The target was a cupin type-2 domain-containing protein from Halobacteria. Its site consisted mostly of loops rich in aspartate and glutamate, flanked by strand residues and a small hydrophobic helical patch.

Target sequence: MSDTPSADTDADDSPFGHTHFVDDDCLASPPAGKVVRFRERPDDPETDPLRFDMWLAAEGSHGPMRHVHPEQVERLSVQSGTMGITHEGDRRQLTAGATAVVPAGDVHRFWNAGDDVLHVRGSVTPGLRTEQFMRVTYGLARDGAPVTPSGMPLNALRLAVLLDEFDDMLLLAHLPMWLQLLGIRTTAVLGRAVGYDNRYPEYLPVRRE

Starting antibody Fv: VH: QVQLQESGPGLVKPSETLSLTCTVSGFFVYLRRWHWVRQAPGKGLEWLGVIMFKGRTYYNTPFTSRLTISVDTSKNQFSLKLSSVTAADTAVYYCARADEGGFEHWGQGTLVTVSS VL: EIVLTQSPDFQSVTPKEKVTITCRASQSVRKNLHWYQQKPDQSPKLLIKHASTLESGIPSRFSGSGSGTDFTLTINSLEAEDAATYYCQQSKNHPWTFGQGTKLEIK

In silico complex, binder last:
Amino acid sequence: MSDTPSADTDADDSPFGHTHFVDDDCLASPPAGKVVRFRERPDDPETDPLRFDMWLAAEGSHGPMRHVHPEQVERLSVQSGTMGITHEGDRRQLTAGATAVVPAGDVHRFWNAGDDVLHVRGSVTPGLRTEQFMRVTYGLARDGAPVTPSGMPLNALRLAVLLDEFDDMLLLAHLPMWLQLLGIRTTAVLGRAVGYDNRYPEYLPVRRE
Amino acid sequence: QVQLQESGPGLVKPSETLSLTCTVSGFFVYLRRWHWVRQAPGKGLEWLGVIMFKGRTYYNTPFTSRLTISVDTSKNQFSLKLSSVTAADTAVYYCARADEGGFEHWGQGTLVTVSS
Amino acid sequence: EIVLTQSPDFQSVTPKEKVTITCRASQSVRKNLHWYQQKPDQSPKLLIKHASTLESGIPSRFSGSGSGTDFTLTINSLEAEDAATYYCQQSKNHPWTFGQGTKLEIK
Repeated sequence: MSDTPSADTDADDSPFGHTHFVDDDCLASPPAGKVVRFRERPDDPETDPLRFDMWLAAEGSHGPMRHVHPEQVERLSVQSGTMGITHEGDRRQLTAGATAVVPAGDVHRFWNAGDDVLHVRGSVTPGLRTEQFMRVTYGLARDGAPVTPSGMPLNALRLAVLLDEFDDMLLLAHLPMWLQLLGIRTTAVLGRAVGYDNRYPEYLPVRRE
Repeated sequence: QVQLQESGPGLVKPSETLSLTCTVSGFFVYLRRWHWVRQAPGKGLEWLGVIMFKGRTYYNTPFTSRLTISVDTSKNQFSLKLSSVTAADTAVYYCARADEGGFEHWGQGTLVTVSS
Repeated sequence: EIVLTQSPDFQSVTPKEKVTITCRASQSVRKNLHWYQQKPDQSPKLLIKHASTLESGIPSRFSGSGSGTDFTLTINSLEAEDAATYYCQQSKNHPWTFGQGTKLEIK
């Protein structure tokens, strides 16, 4: 006689348990220690935000490398735990109730700076193809592709094909834009020649309505 | 502080091409999205189009065959060309930037008159 | 294309009174609606973003409300400098569109 909605739940369960894989709105990257749940999808990806929840494990997770979104404003509201953030060189720690706003073009990076799971409610505006990018990168990590601590493919050819396909969402802070775009494009040509795909339909949802 | 400044000829003859430049200071033109909006004398605001990262564009429907928006990263400028102009194209032209859909930054506007 | 219809087109108002301007969208824009003030010979000035968020530096007498298709800009105690034309604008879908404008004058 149990009212419990999720199987195997007890006091030590984390949001990284299998219950976060039960529907089409939730993605896990276990090697990167990350889980994402989509709350609201853009009707027009070129203008509407993508809204989501993200959980970062207390150990074994890392945020992204220092990067820039060329066109997206990112908002991150801490729901629980402690988020570390570097924003244009300024380092801060934020706890529940605090919000970080990262305008497009600003260099940033965030991570779990606390001893508990970090829960952040976030958005990127415009949403663009961010959900598709996450589904591919999380799916590859989940299915055993070697990944960096931040969950990106370690294979440079595969990574270049993905970044060339999703070329409007992030740039690395360490390189001039023209150099990294040229390097990504040329490396992606080689990656496609050796058979790396740029779409991964097995990770993308079937459109409805 | 980001500033936008329109420049270009104030008088254009009918059937010719209207050409304007927006000089961006305080921020890099190759990031974000950059818009053109116009306002005919005594009329409301009309969105013309946007240039996006890596030169993608979207033009308002009436202008798809006549409007070109482009960027020059070496001068930190973006530009508008409107071909085959008529008196109906007489307006104040604004360049603008919207970070989350609302236009926080506007140029001062430049009046372009189409007259023979 | 999403059409924005403002009401009224024109309103003559007494200082210190409450003023309400409405904007109706032809289809839902959720909260992607923004309000502007434009004085003669000036660029538009953003007042309210995302239906209800007051832009920095805008007096607290301005407020916005609504979602979906029906939106309202309110000026709770009109000042003389509020005489201007007001526009709504949606950013839900390309092409972005503006309402036709509402001109406020002081009696």

All structures and outcomes here were computed, and none was measured experimentally. Numbering is sequential along each chain and follows no antibody scheme. Each design was made from the best one so far, called the reference, and compared with it.

The first design, heavy-chain R56->D, came out behind in the prediction. This CDR-H2 arginine had formed salt bridges with target E46 and E71. The variant could not be placed reliably, but an aspartate facing those glutamates would probably have been repelled.

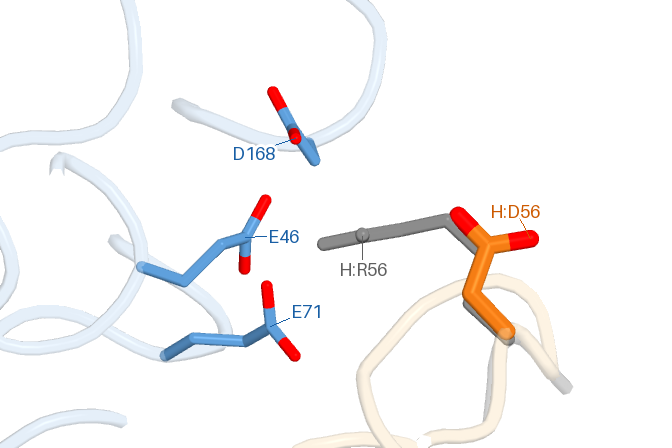
Heavy-chain R56->D laid onto the reference pose near target E46, E71 and D168, with the old side chain gray, the new one orange and target residues blue. Throughout, dashed lines are the polar contacts of just the one model drawn; the text goes by what most predictions agree on, which may be fewer bonds.

Heavy-chain R32->G, M52->K and Y58->K, together with light-chain N32->Y, made predicted binding much stronger. In CDR-H1, G32 kept the backbone hydrogen bond to target P70 while giving up the arginine's contacts with P103 and A104. Heavy-chain K52 formed a salt bridge with target E46, which methionine had only grazed, and position 58 made no lasting contact before or after. Light-chain Y32 exchanged a hydrogen bond to target D48 for one to R51 and rested against P49.

Elsewhere, heavy-chain F27 and F28 gained packing contacts, while R56 lost its salt bridges. A lysine beside an acid and a ring against a proline both made chemical sense, but no single mutation could be credited. This design became the reference.

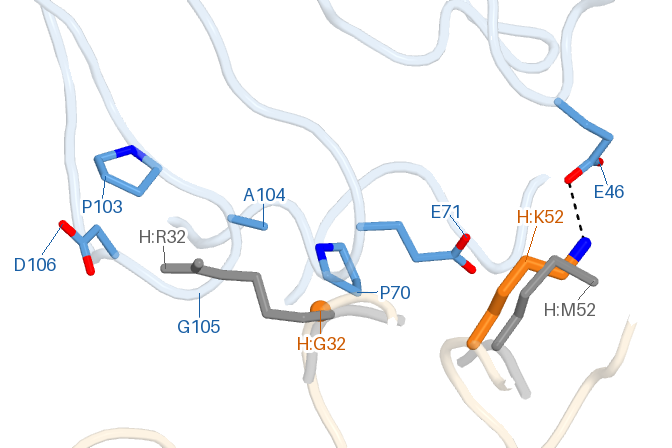
Heavy-chain R32->G and M52->K with target E46, P70, E71, P103 and A104.

Heavy-chain Y30->F was predicted to be deleterious. The CDR-H1 tyrosine had lain against target M177 and W178, whereas phenylalanine met M177 and L181. The hydroxyl may have helped orient the ring, although it made no evident hydrogen bond to the target.

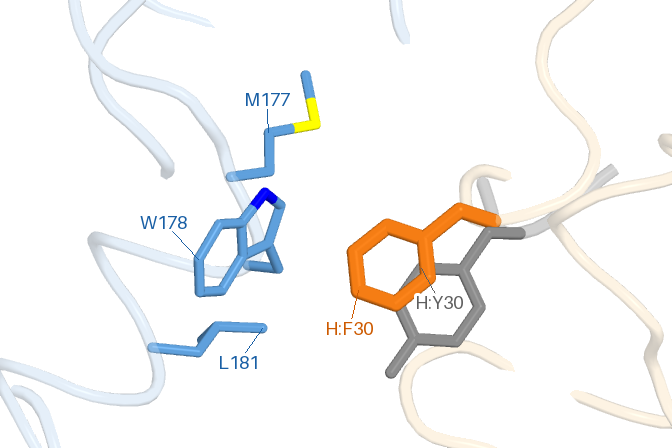
Heavy-chain Y30->F with target M177, W178 and L181.

At the same position, heavy-chain Y30->I greatly reduced predicted binding. Isoleucine retained only target M177, and light-chain S91 and K92 lost contacts with target T47 and D43, respectively. The two substitutions suggested that this patch preferred an aromatic ring, especially tyrosine, to a branched aliphatic side chain.

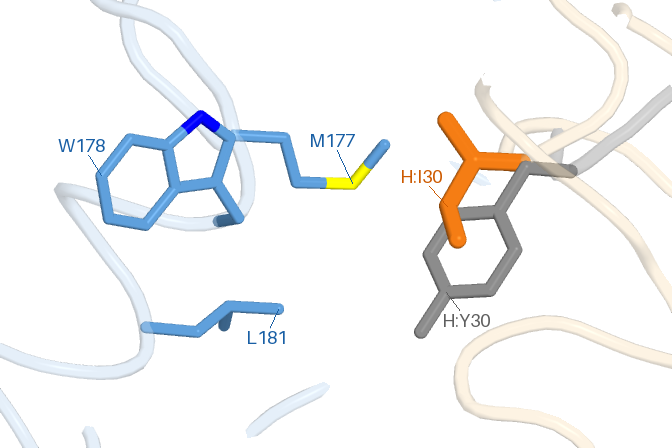
Heavy-chain Y30->I beside target M177, W178 and L181.

The heavy-chain F53->H design fell far behind in the prediction. Phenylalanine had nestled among target P70, E71, D168 and L171, and the variant yielded no trustworthy pose. A smaller, more polar ring was presumably a poor match for the proline and leucine surfaces.

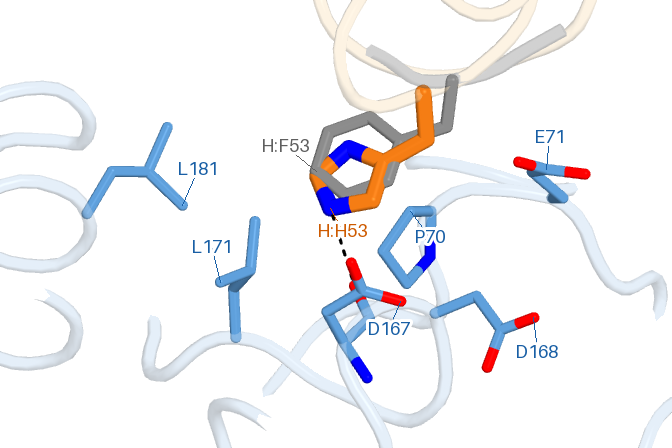
Heavy-chain F53->H among target P70, E71, D168 and L171.

With light-chain H94->G, predicted binding was weaker. The CDR-L3 histidine had touched target E46 and T47 and hydrogen-bonded through its backbone to D44. Glycine held none of these, and neighbouring light-chain S91 and K92 also lost contacts, perhaps because the loop became more flexible.

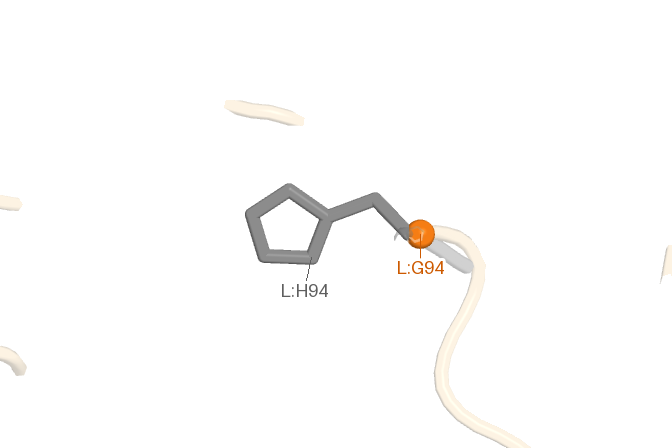
Light-chain H94->G, with the earlier binder laid onto the new pose.

A design combining heavy-chain F28->H, F53->V and E100->D with light-chain Y32->F underperformed severely in silico. No dependable pose emerged. In the reference, heavy-chain F28 had touched target M177, F53 had covered the surface around P70, and E100 had paired with target R75. Shortening the latter two side chains, or removing the light-chain hydroxyl available to target R51, could each have contributed.

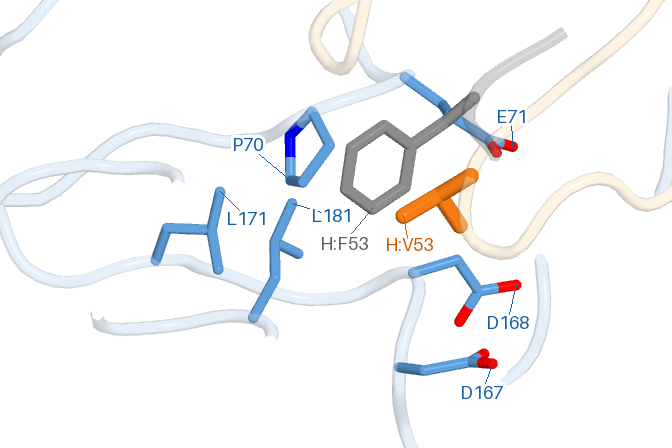
Heavy-chain F53->V with target P70, E71, D168 and L171.

Heavy-chain R33->Y was predicted to be strongly deleterious. The arginine had bridged target E46 and E71, hydrogen-bonded to the E46 backbone and leaned on P126. The variant's placement was uncertain, but a bulky neutral ring seemed ill suited to this acidic spot.

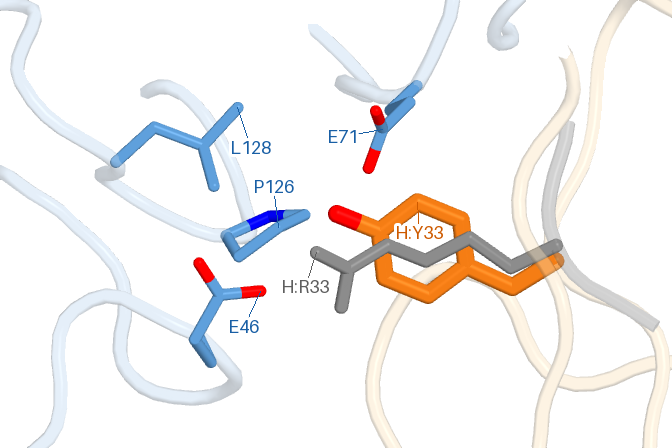
Heavy-chain R33->Y laid onto the reference pose near target E46, E71 and P126.

Heavy-chain R33->L with light-chain R30->H, S91->G and N93->P gave much weaker predicted binding. Leucine kept only the packing against target E71. Light-chain position 30 lost its salt bridges to target E40 and D43, position 91 lost its backbone hydrogen bond to T47, and proline made no stable contact where asparagine had made little. Losing charge pairs on both chains was a plausible cause, though the effects could not be separated.

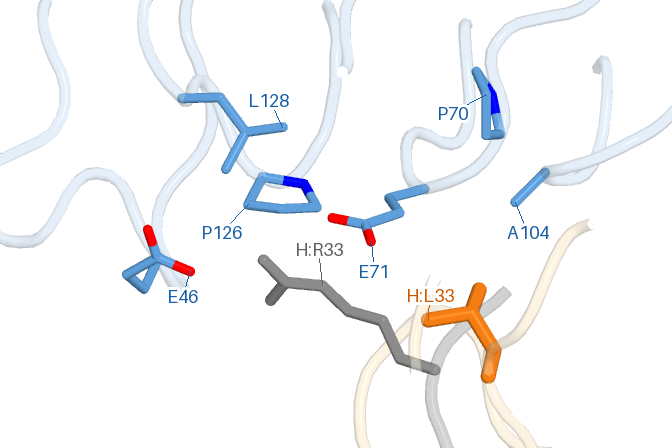
Heavy-chain R33->L with target E46, P70, E71 and P126.

Heavy-chain K52->R reduced predicted binding. Arginine preserved the salt bridge to target E46 and added one to E71, so the local contacts did not explain the result. Light-chain S91 and H94 lost contacts with target T47 and E46, respectively, hinting that the larger group disturbed that target loop.

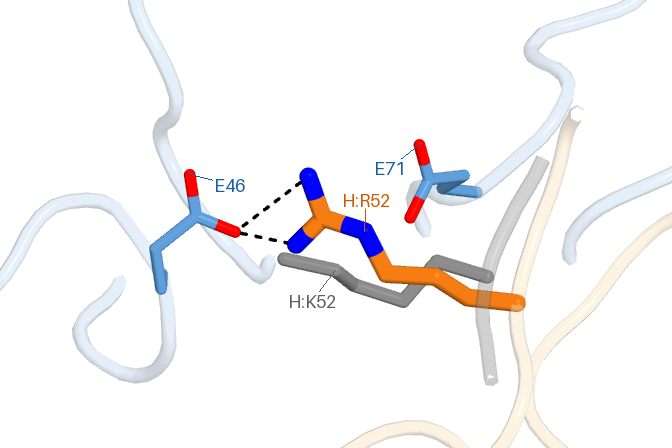
Heavy-chain K52->R beside target E46 and E71.

Heavy-chain F28->N came out ahead in the prediction. Phenylalanine had touched target M177, whereas asparagine made no persistent contact, so the interface offered no clear reason. A polar residue may simply have suited this part of CDR-H1 better. The mutation was carried forward in the new reference.

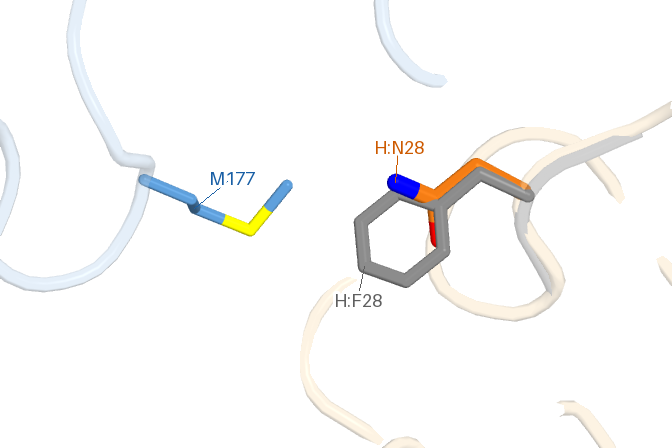
Heavy-chain F28->N near target M177.

Combining heavy-chain E100->D with light-chain R30->K, K92->Y and H94->Y sharply reduced predicted binding. Aspartate still paired with target R75 but no longer packed against R75 or T125. Light-chain K30 bridged target D43 and D48 in place of E40 and D43. Light-chain Y92 traded salt bridges to target D43 and D48 for contacts with T47, and Y94 lost the histidine's hold on D44 and E46. Poorer complementarity to this acidic loop probably contributed.

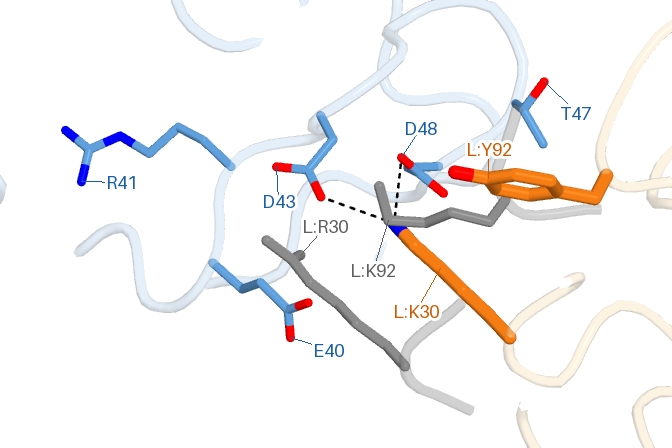
Light-chain K92->Y and R30->K with target E40, D43, T47 and D48.

Heavy-chain K54->H, R56->Y and D99->F, with light-chain R30->Y, underperformed by a wide margin in silico. Heavy-chain K54 and R56 had both paired with target D167, and light-chain R30 with target E40 and D43, while heavy-chain D99 had merely brushed the surface. Without a reliable pose, the loss of positive charge facing these acids remained only a likely explanation.

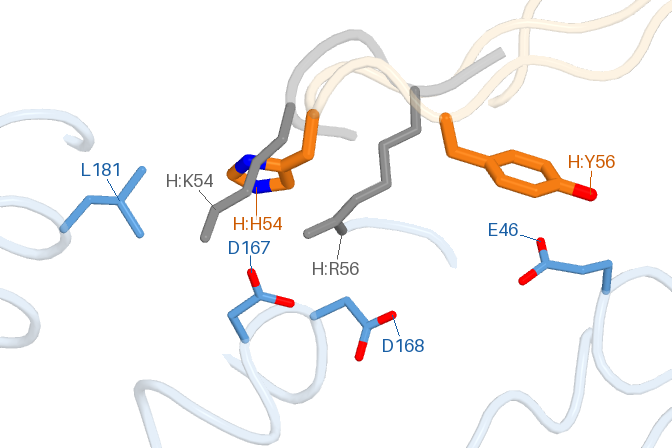
Heavy-chain K54->H and R56->Y laid onto the reference pose near target E46, D167 and D168.

The design carrying heavy-chain K52->I, R56->E and E100->Q plus light-chain S91->E came out far behind in the prediction. Its binding mode was unresolved. The heavy-chain mutations removed charge partners for target E46, D167 and R75, and light-chain S91 had hydrogen-bonded to target T47. Repulsion of the new glutamates would have been consistent with the earlier result for aspartate at heavy-chain position 56.

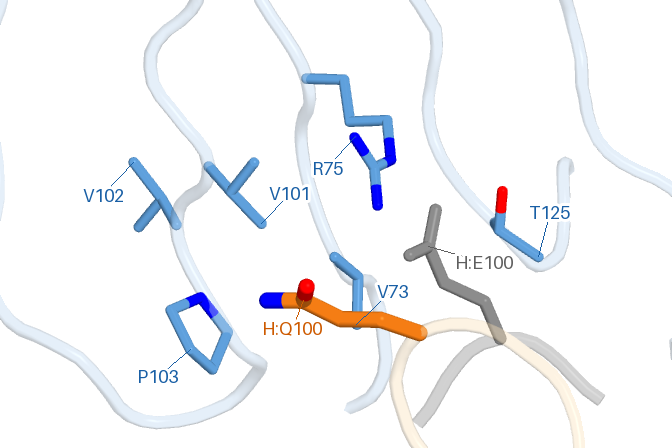
Heavy-chain E100->Q laid onto the reference pose near target V73, R75 and T125.

Heavy-chain G101->I left predicted binding essentially unchanged. The CDR-H3 glycine had made no sustained contact, and isoleucine only skimmed target T125. Heavy-chain F53 gained contact with target L181, while heavy-chain R33 lost its polar bonds to target E46 and E71, a caution against treating any one modelled salt bridge as indispensable. The mutation was not kept.

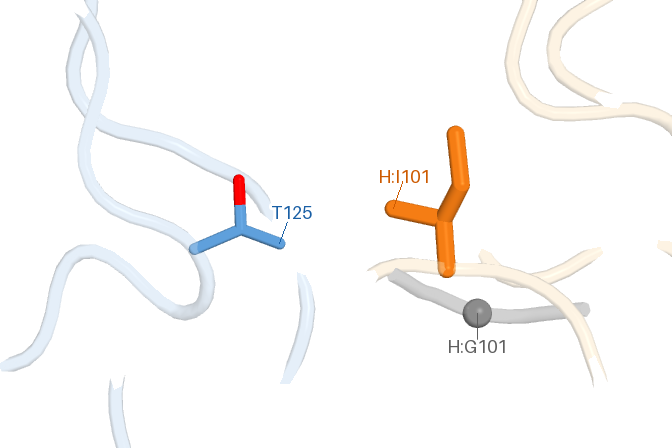
Heavy-chain G101->I beside target T125.

The best design therefore carried heavy-chain F28->N, R32->G, M52->K and Y58->K with light-chain N32->Y. Its interface was modelled with confidence, and its predicted binding was much stronger than that of the starting antibody.

Final sequence: VH: QVQLQESGPGLVKPSETLSLTCTVSGFNVYLGRWHWVRQAPGKGLEWLGVIKFKGRTKYNTPFTSRLTISVDTSKNQFSLKLSSVTAADTAVYYCARADEGGFEHWGQGTLVTVSS VL: EIVLTQSPDFQSVTPKEKVTITCRASQSVRKYLHWYQQKPDQSPKLLIKHASTLESGIPSRFSGSGSGTDFTLTINSLEAEDAATYYCQQSKNHPWTFGQGTKLEIK

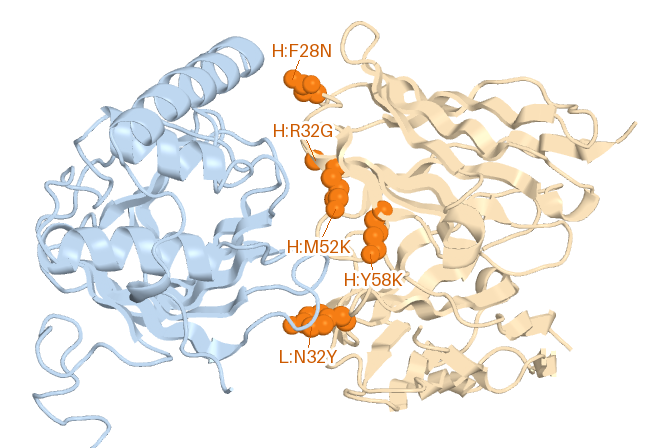
The final complex, with the target pale blue, the binder pale orange and side chains that differ from the start as orange spheres.

Overall, the predictions favored positive side chains facing the target's acids: heavy-chain R33 and K52 at target E46 and E71, heavy-chain K54 and R56 at target D167, and light-chain R30 and K92 at target E40, D43 and D48. Heavy-chain E100 supplied the opposite charge for target R75. Aromatic packing came from heavy-chain Y30 on target M177, heavy-chain F53 near target P70 and L171, and light-chain Y32 and H94 at target P49 and E46. Single mutations supported heavy-chain Y30, R33, K52, F53 and R56 and light-chain H94, and favored asparagine over phenylalanine at heavy-chain position 28; the other preferences rested on combined changes. The predictions argued against placing acids opposite the acidic loops, removing basic residues there, or shrinking the rings at heavy-chain positions 30 and 53. Even lysine to arginine at heavy-chain position 52 carried a predicted cost, suggesting that fit mattered as well as charge.